An antibody Fv against an SGNH hydrolase-type esterase domain-containing protein from Marinimicrobia bacterium

Target sequence: MATSFRILCMGDSITDAGRTNDTPPLGDGYVSRLKNIIETHHPSLLFDILNKGICGNTIEGLALRWQRDVLDLAPNLLTLLIGINDANVTQNHPSPEEKRISHFLELYDTLIRQTQDALPKTSIVLMTPFYICKDTLIPVLKTTEKMVWGILDLSARYALPCLNLHALFNSLLDESPENRWASDRVHPTPEGHTLIAQTLYNALIQHHFIRR

Starting heavy chain (HC) and light chain (LC), each numbered sequentially: VH: QVQLQQSDAELVKPGASVKISCKASGYTYSGYSIHWVKQKPEQGLEWIGYIFPEDGTTKYNEKFKGKATLTADKSSSTAYMQLNSLTSEDSAVYFCKMKLFNYWGQGTTLTVSS VL: DIVMTQSQKFMSTSLGNRVSVTCKASQNIVSFLAWFQQKPGQSPKTLIYSANERKSGVPDRFTGSGSGTDFTLTINNVQSEDLAEYFCQQQLELRLTFGGGTKLEIK

Predicted complex (target, then binder):
């Protein structure tokens, strides 16, 4: 009996993408698109793709359910896309921005360590939060960028692949409108989700997490 | 308030070694990187490498491999850079920098006298 | 490596004038750029990060602009204390790379 390769996508509403409305519960975002891409290119391999996004989650929300929704499921590959809700909460929070960003990064670091300790054979791919806007003076965009800096530090320290989705989407705005990629600067359009899925798939191939 | 306090200026003889310190304070997150930068008089800034004090992970500019050794003491929140086999070309001001939030140390002047 | 280029090595101006220091990146770095001021005998001080965000305590006569590959630091109403060297740095990659610097002189 061939053992399936389990890919678990963890995150917030961008990952959730209405997953509870579908069977299987993959949603209509980048997770379901990733499944389609993988099945098209690797029809002889058995994959088990799980969507564990929950709308509205911050890093704290992930930490509260990490045992149940990640560690107990023991994926072969974990993707993590989180931070935009933490950036939004920071805008009106009584604590200073630097303290809020530090708290976010400490929890992020803790989740990586817990996963490596409990699941030493699990591959981890980091995906940065993003805010898609031509106006770079917007405060939530600035907070998001600082979180991206910290996630890039974590990627380097743990030698983990990291998709800088914030830089990717915003690099496209010279030649495309914002609403091509996200309806509200945060939630991707179908085309935005396709870009995320293709970028993730390419990284999985590049890092040899999926063999042909 | 984050502060990076570096050790005092050093005057050393050629061939010696020196160890420069950078103590970080005023923050709660320990997962930051500390970068070291060299600046000779009237010259630009040159990246030496970084260290993560939390676990000792380092990366070096190839030019400084063998010249610089980066270490850290997690309990004192202090990063160190040791420079070996000193020559007059090593006379410079050396800065530590916390990349996250862009804080600079005050600099440590090293003079290697012939 | 991301190469940062400041083509203007020296600039001269008069008190009260406006000056613009330019920086070009060898690849698209979106808004991941910082500007530093270094006065003679002092450590660098961060003026601007994320291309256009002033660090706390920096006077509003300093403004950053640009995205992608072309960036500008503008100093309005130049003051005598602005006599310094100005460097750009990319913030996209962990390996730090710096522009060569632009020295501002006051006539």
């Amino acid at each position: 009996m061939a053992t399936s390769f389990r890919i678990l996508c963890m995150g917030d509403s961008i990952t959730d993408a209405g997953r509870t409305n579908d069977t299987p519960p993959l949603g209509d975002g980048y997770v379901s698109r990733l499944k389609n891409i993988i099945e098209t290119h690797h029809p002889s391999l058995l994959f088990d793709i799980l969507n564990k996004g929950i709308c509205g989650n911050t890093i704290e929300g992930l930490a509260l359910r990490w045992q149940r929704d990640v560690l107990d499921l023991a994926p072969n590959l974990l993707t993590l896309l989180i931070g935009i809700n933490d950036a939004n909460v920071t805008q009106n929070h009584p604590s200073p921005e630097e303290k809020r960003i530090s708290h976010f990064l400490e929890l992020y670091d803790t989740l990586i360590r817990q996963t490596q300790d409990a699941l030493p054979k699990t591959s981890i791919v980091l995906m940065t939060p993003f805010y898609i806007c031509k106006d770079t003076l917007i405060p939530v965009l600035k907070t998001t960028e600082k979180m991206v800096w910290g996630i890039l530090d974590l990627s380097a320290r743990y030698a983990l692949p990291c998709l800088n989705l914030h830089a990717l989407f915003n690099s496209l705005l010279d030649e495309s409108p914002e609403n091509r990629w996200a309806s509200d600067r945060v939630h991707p359009t179908p085309e935005g989700h396709t870009l995320i899925a293709q970028t993730l798939y390419n990284a999985l191939i590049q890092h040899h997490f999926i063999r042909r | 308030q984050v502060q990076l306090q570096q050790s005092d200026a050093e005057l050393v003889k050629p061939g010696a070694s020196v160890k420069i310190s950078c103590k970080a304070s005023g923050y709660t997150y320990s997962g930051y990187s500390i970068h070291w930068v060299k600046q000779k008089p009237e010259q630009g800034l040159e990246w030496i490498g970084y260290i993560f004090p939390e676990d000792g992970t380092t990366k070096y500019n190839e030019k400084f491999k063998g010249k610089a050794t980066l270490t850290a003491d997690k309990s004192s929140s202090t990063a160190y850079m040791q420079l070996n086999s000193l020559t007059s070309e090593d006379s410079a001001v050396y800065f530590c920098k916390m990349k996250l939030f862009n804080y600079w140390g005050q600099g440590t002047t090293l003079t290697v006298s012939s | 490596d991301i190469v940062m280029t400041q083509s203007q090595k020296f600039m001269s101006t008069s008190l009260g004038n406006r000056v613009s220091v330019t920086c070009k990146a060898s690849q698209n770095i979106v808004s991941f750029l910082a500007w530093f001021q270094q006065k003679p005998g002092q450590s660098p001080k961060t003026l601007i990060y994320s291309a256009n965000e002033r660090k706390s305590g920096v006077p509003d006569r300093f403004t950053g602009s640009g995205s992608g590959t072309d960036f500008t630091l503008t100093i309005n109403n130049v003051q005598s204390e602005d006599l310094a060297e100005y460097f750009c740095q990319q913030q996209l990659e962990l390996r730090l790379t710096f522009g060569g610097g632009t020295k501002l002189e006051i006539k």

All structures and outcomes here are computed predictions, and none has been measured.

Round 1. We begin with LC N28→L in CDR-L1, where the asparagine only grazes target S171. The result is a large predicted loss. Leucine grazes the same serine, and HC Y27 gains a hydrogen bond to target S102. These contacts do not explain the drop, and the starting design remains the current lead.

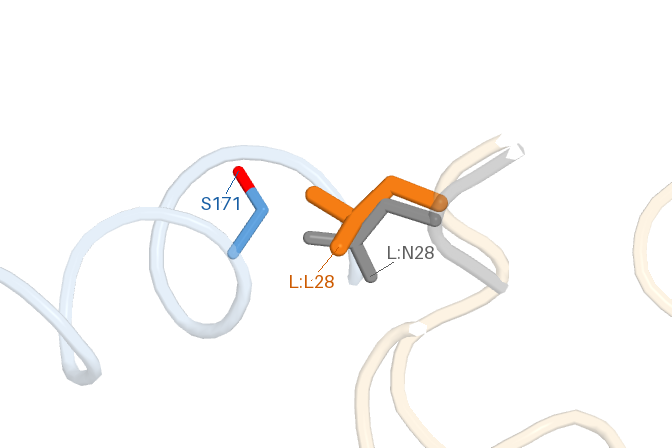
LC N28→L beside target S171, with the old side chain gray, the new one orange and target residues blue. In every panel, a dashed line is a polar contact in that particular model; some don't hold up in repeat predictions, and the text doesn't count them.

Round 2. HC E54→G removes a CDR-H2 side chain that rests against target R157. Predicted binding is essentially unchanged, so the lead stays. Glycine hardly reaches R157, while elsewhere HC S30 gains hydrogen bonds to target E106 and LC V30 loses target S171. The glutamate seems dispensable, perhaps because HC D55 supplies the salt bridge to that arginine.

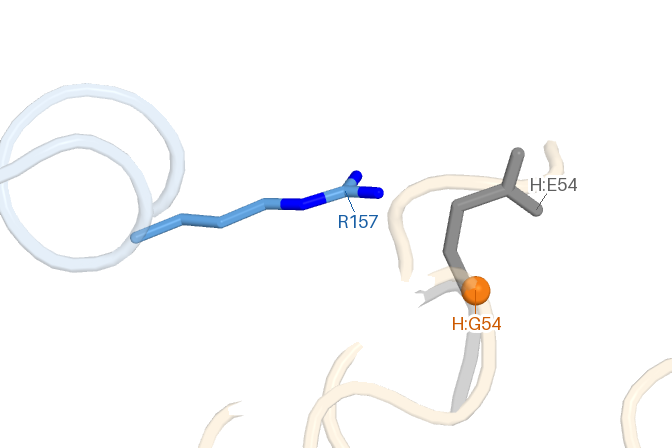
HC E54→G with target R157.

Round 3. Next comes LC S31→R, replacing a serine that hydrogen-bonds to target E145. This variant ranks far worse. Arginine forms a salt bridge with E145, hydrogen-bonds to target N170 and lies against target T136 and L141. However, LC S50 loses its hold on target K142, so the long side chain may disturb its neighbors at a cost the new bonds cannot repay.

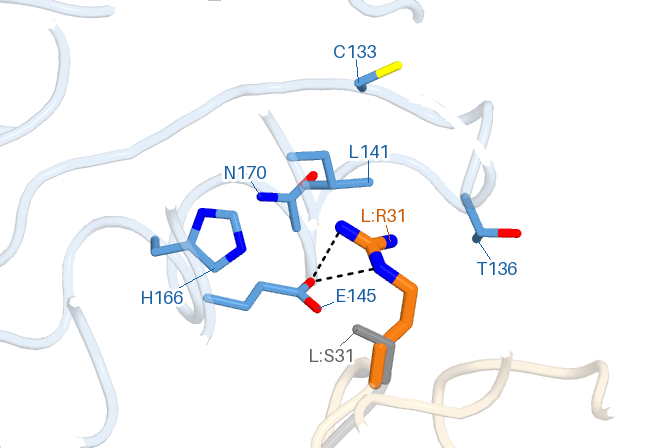
LC S31→R among target T136, L141, E145 and N170.

Round 4. Now we try HC D55→G + LC F32→L + LC E53→L. The aspartate forms a salt bridge with target R157, and the phenylalanine sits against target V148, W149 and H166. The glutamate pairs with target K146 and touches K142, though it also lies near the like-charged target E97. The combination is predicted to weaken binding severely, and the Fv can no longer be placed reliably. Removing salt bridges and an aromatic ring together is probably too much, but we cannot blame any one swap.

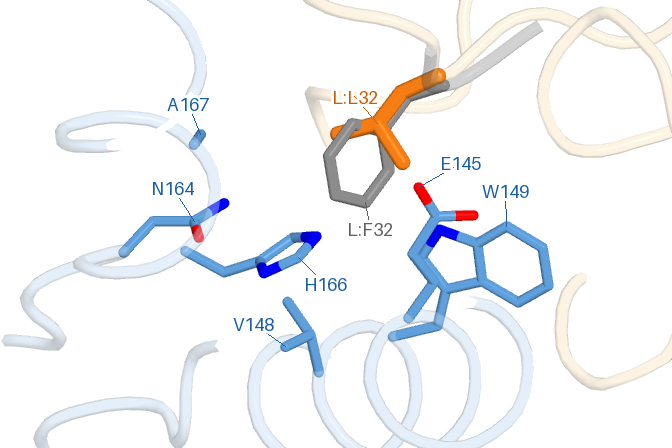
LC F32→L with target V148, W149, H166 and nearby residues.

Round 5. HC L100→N changes a CDR-H3 leucine that leans on target L105. It is expected to reduce affinity sharply, and no dependable model of the complex emerges. Asparagine is similar in size but polar, so the likely lesson is that this spot needs a hydrophobic side chain.

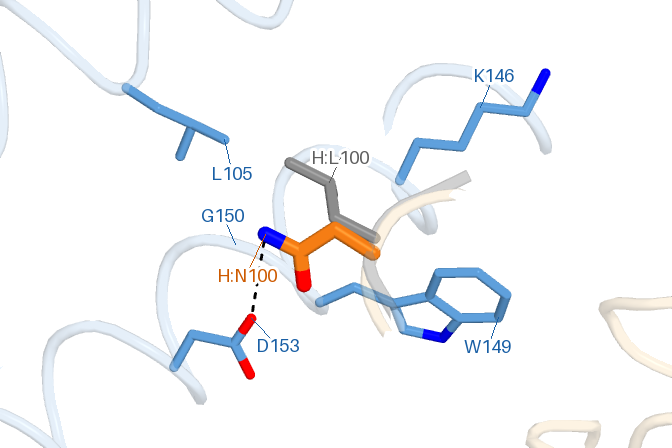
HC L100→N near target L105, K146, W149, G150 and D153.

Round 6. With HC Y29→L, we replace a CDR-H1 ring that spans target S102, L105 and E106. The design is predicted to bind more weakly. Leucine keeps only S102, and a new hydrogen bond from HC Y27 to target E98 does not make up the difference. A broad ring probably covers this helix surface better than a short, branched chain.

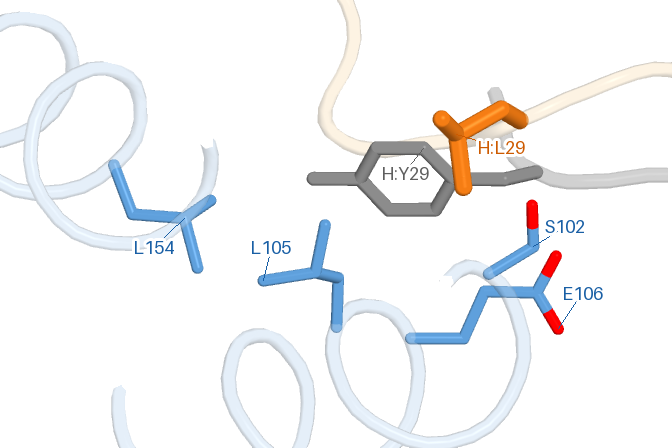
HC Y29→L facing target S102, L105 and E106.

Round 7. In CDR-L3, LC Q91→L replaces a glutamine lying against target W149. The ranking hardly moves, and we keep the current lead. Leucine touches the same tryptophan, which suggests that the amide is unnecessary, but also that hydrophobicity alone earns nothing here.

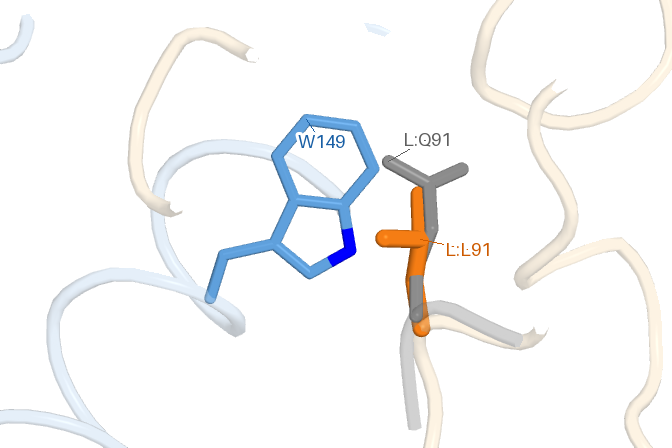
LC Q91→L against target W149.

Round 8. HC G31→K adds a side chain where glycine makes only faint contact with target R157. We get a predicted loss. Lysine forms salt bridges with target E106 and D109 and touches R157, but it also approaches target R113. The nearby positive charges may offset those bridges, or the loop may simply need glycine's small size and flexibility.

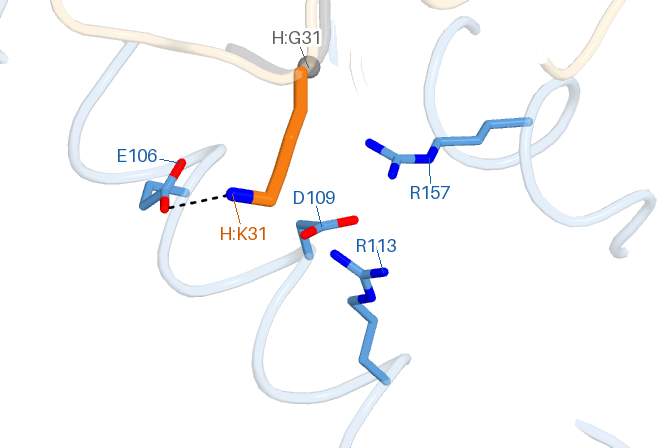
HC G31→K among target E106, D109, R113 and R157.

Round 9. LC Q91→M returns to the glutamine beside target W149. This swap is predicted to strengthen binding, and it joins the current lead. Methionine has the same partner that glutamine and leucine had, so the contacts alone do not separate them. Plausibly, a chain that is both nonpolar and unbranched fits the tryptophan ring more closely than either.

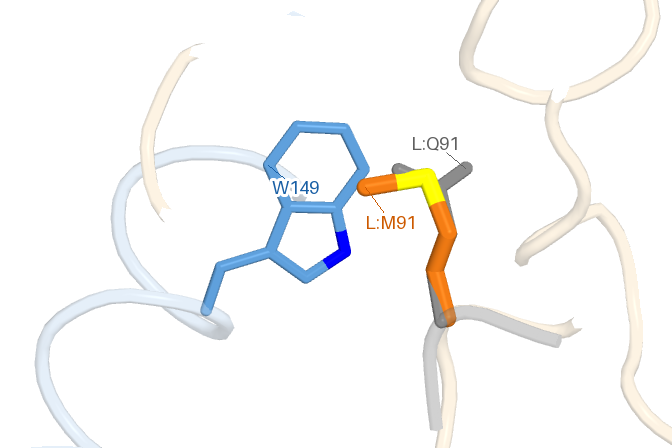
LC Q91→M against target W149.

Round 10. On that new background we try LC S50→H. The serine hydrogen-bonds to target E145 and also contacts target K142, including through a backbone hydrogen bond. The variant ranks worse. Histidine keeps the bond to E145 and reaches target K146, but lets go of K142, while LC Y49 loses target W149. The ring seems too bulky for this part of CDR-L2.

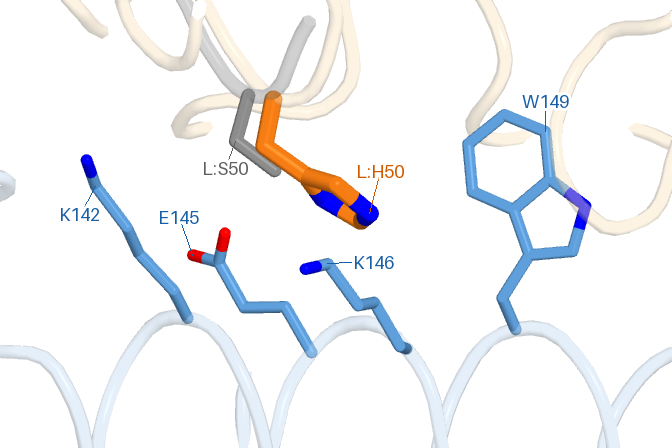
LC S50→H with target K142, E145, K146 and W149.

Round 11. LC L92→A trims a leucine that brushes target L152, N164 and A167. There is no appreciable predicted change, and the swap is left out. Alanine retains only a light touch on L152, while contacts elsewhere shift in both directions. The leucine apparently contributes little.

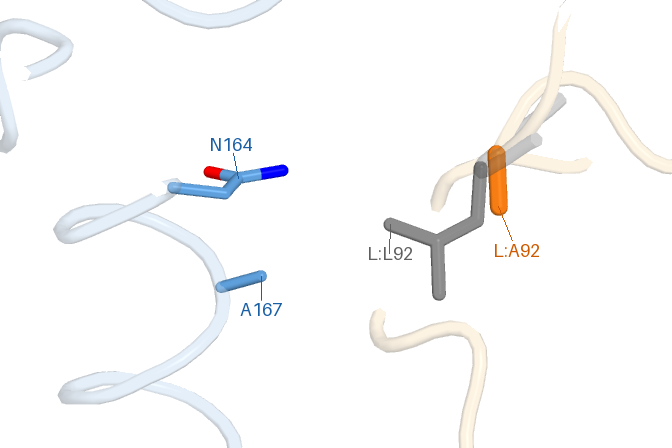
LC L92→A near target N164 and A167.

Round 12. Here the swaps are HC Y50→R + HC L100→E + LC Y49→F. HC Y50 just reaches target A156, HC L100 meets target L105, and the framework residue LC Y49 lies against target K146 and W149. A large predicted loss follows, with no trustworthy binding arrangement. A charge at HC 100 is a reasonable suspect, given how asparagine fared, but this round cannot separate it from the other swaps.

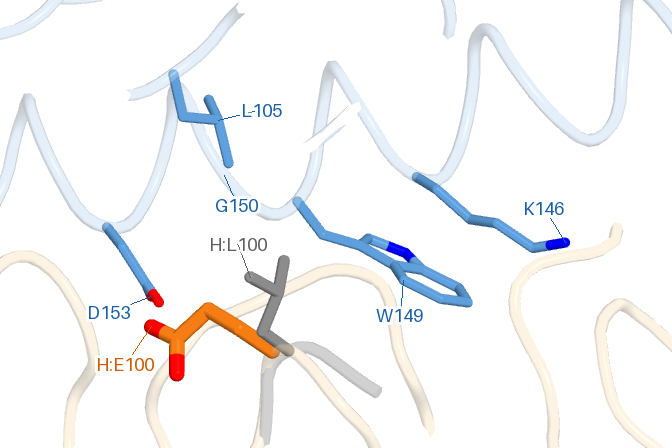
HC L100→E laid onto the earlier design's pose, near target L105, K146, W149, G150 and D153.

Round 13. HC F101→Y adds a hydroxyl to a CDR-H3 ring that rests on target E98 and I101. The swap is expected to reduce affinity. Tyrosine keeps E98 and hydrogen-bonds to target S102, but it leaves I101, and HC Y103 loses its hold on E98. Making room for the hydroxyl probably draws the ring away from its hydrophobic partner.

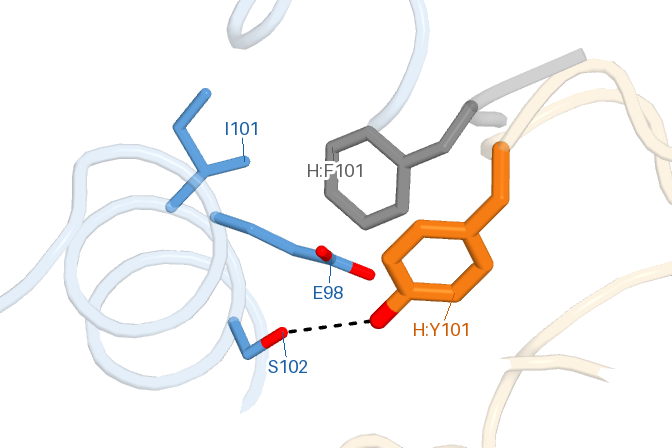
HC F101→Y with target E98, I101 and S102.

Round 14. We now combine HC T57→V + HC L100→I + LC S31→T. Beforehand, the threonine skims target R157, the leucine contacts target L105, and the serine hydrogen-bonds to target E145. This design is predicted to bind more tightly and becomes the current lead, carrying all three swaps. Valine settles against R157, and isoleucine lightly touches target L105, K146 and G150. The new threonine keeps the E145 bond and adds contact with target T136. These modest changes may refine the fit while preserving the local chemistry, though none can be credited alone.

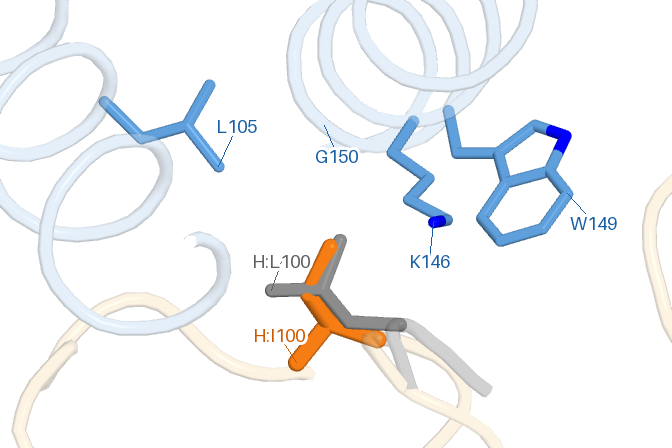
HC L100→I near target L105, K146, W149 and G150.

Round 15. LC L92→F enlarges the leucine that lies loosely by target L152, N164 and A167. It ranks about level with the current lead and is not adopted. Phenylalanine makes firmer contact with A167, while HC S30 loses a backbone hydrogen bond to target E106. With alanine and phenylalanine both neutral, this position looks permissive.

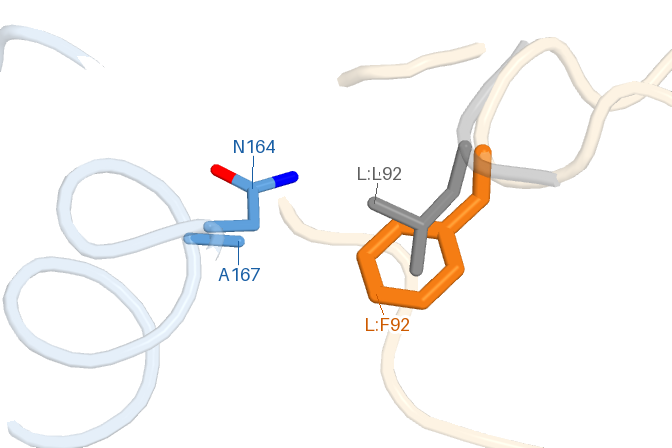
LC L92→F near target N164 and A167.

Round 16. HC G31→Q puts an uncharged side chain on the glycine at the edge of target R157. It is predicted to weaken binding. Glutamine does hydrogen-bond to R157 and touch target D109. Since lysine also added contacts and lost ground, charge repulsion cannot be the whole explanation. More likely, the loop prefers glycine's compactness or backbone freedom.

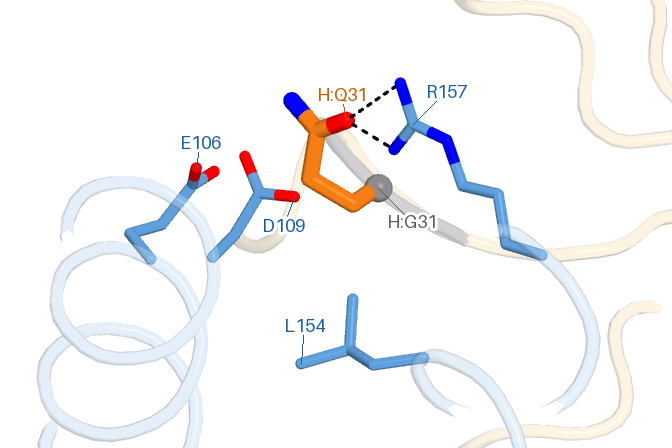
HC G31→Q with target E106, D109, L154 and R157.

Round 17. HC K99→F replaces a CDR-H3 lysine that forms a salt bridge with target D153. The outcome is a predicted gain, and the swap enters the current lead. Phenylalanine nestles against target W149 and L152. Backbone hydrogen bonds also appear between HC S33 and D153 and between LC M91 and W149, although some contacts with target S102, E106 and A156 are lost. Covering this hydrophobic patch is probably worth more than the salt bridge.

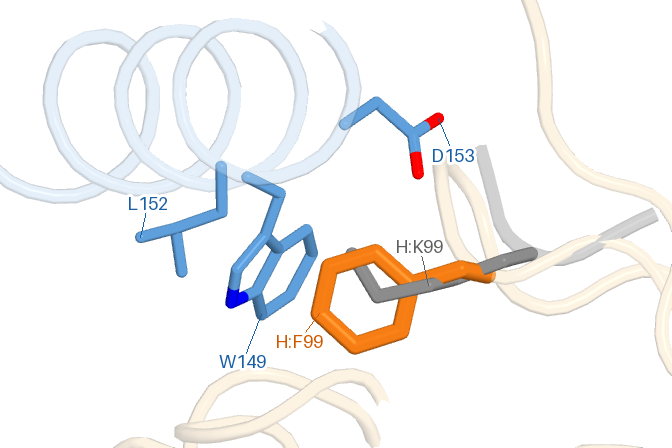
HC K99→F with target W149, L152 and D153.

The best design overall carries HC T57→V + HC K99→F + HC L100→I + LC S31→T + LC Q91→M. It ranks far better than the start, and its interface is modelled with confidence.

Final sequence: VH: QVQLQQSDAELVKPGASVKISCKASGYTYSGYSIHWVKQKPEQGLEWIGYIFPEDGVTKYNEKFKGKATLTADKSSSTAYMQLNSLTSEDSAVYFCKMFIFNYWGQGTTLTVSS VL: DIVMTQSQKFMSTSLGNRVSVTCKASQNIVTFLAWFQQKPGQSPKTLIYSANERKSGVPDRFTGSGSGTDFTLTINNVQSEDLAEYFCQQMLELRLTFGGGTKLEIK

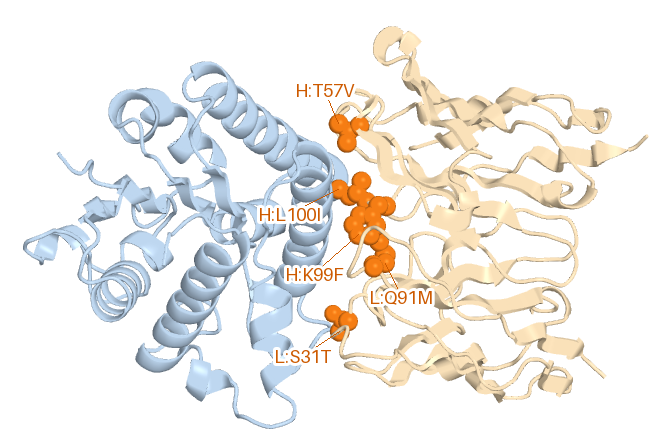
The final complex, with the target pale blue, the binder pale orange and the side chains that differ from the start as orange spheres.

So what does this target want from a binder? The predictions favor a largely nonpolar center around target W149 and L152, with phenylalanine at HC 99 and methionine at LC 91, alongside the retained rings of LC F32 and Y49. On the helix bearing target E98 to E106, they favor tyrosine at HC 29 and phenylalanine at HC 101, with leucine or isoleucine at HC 100.

Around that center, small hydroxyl-bearing residues at LC 31 and LC 50 suit target E145. The best design also keeps salt bridges from HC D55 to target R157 and from LC E53 to target K146, though neither is tested alone. HC 54 and LC 92 appear to tolerate change.

The predictions argue against polar residues at HC 100, a hydroxyl on HC F101, bulk at LC 31 or LC 50, long side chains in place of HC G31, and leucine in place of LC N28. On this surface, a new hydrogen bond or salt bridge is not enough: the favored swaps fit in while leaving the main surrounding contacts in place.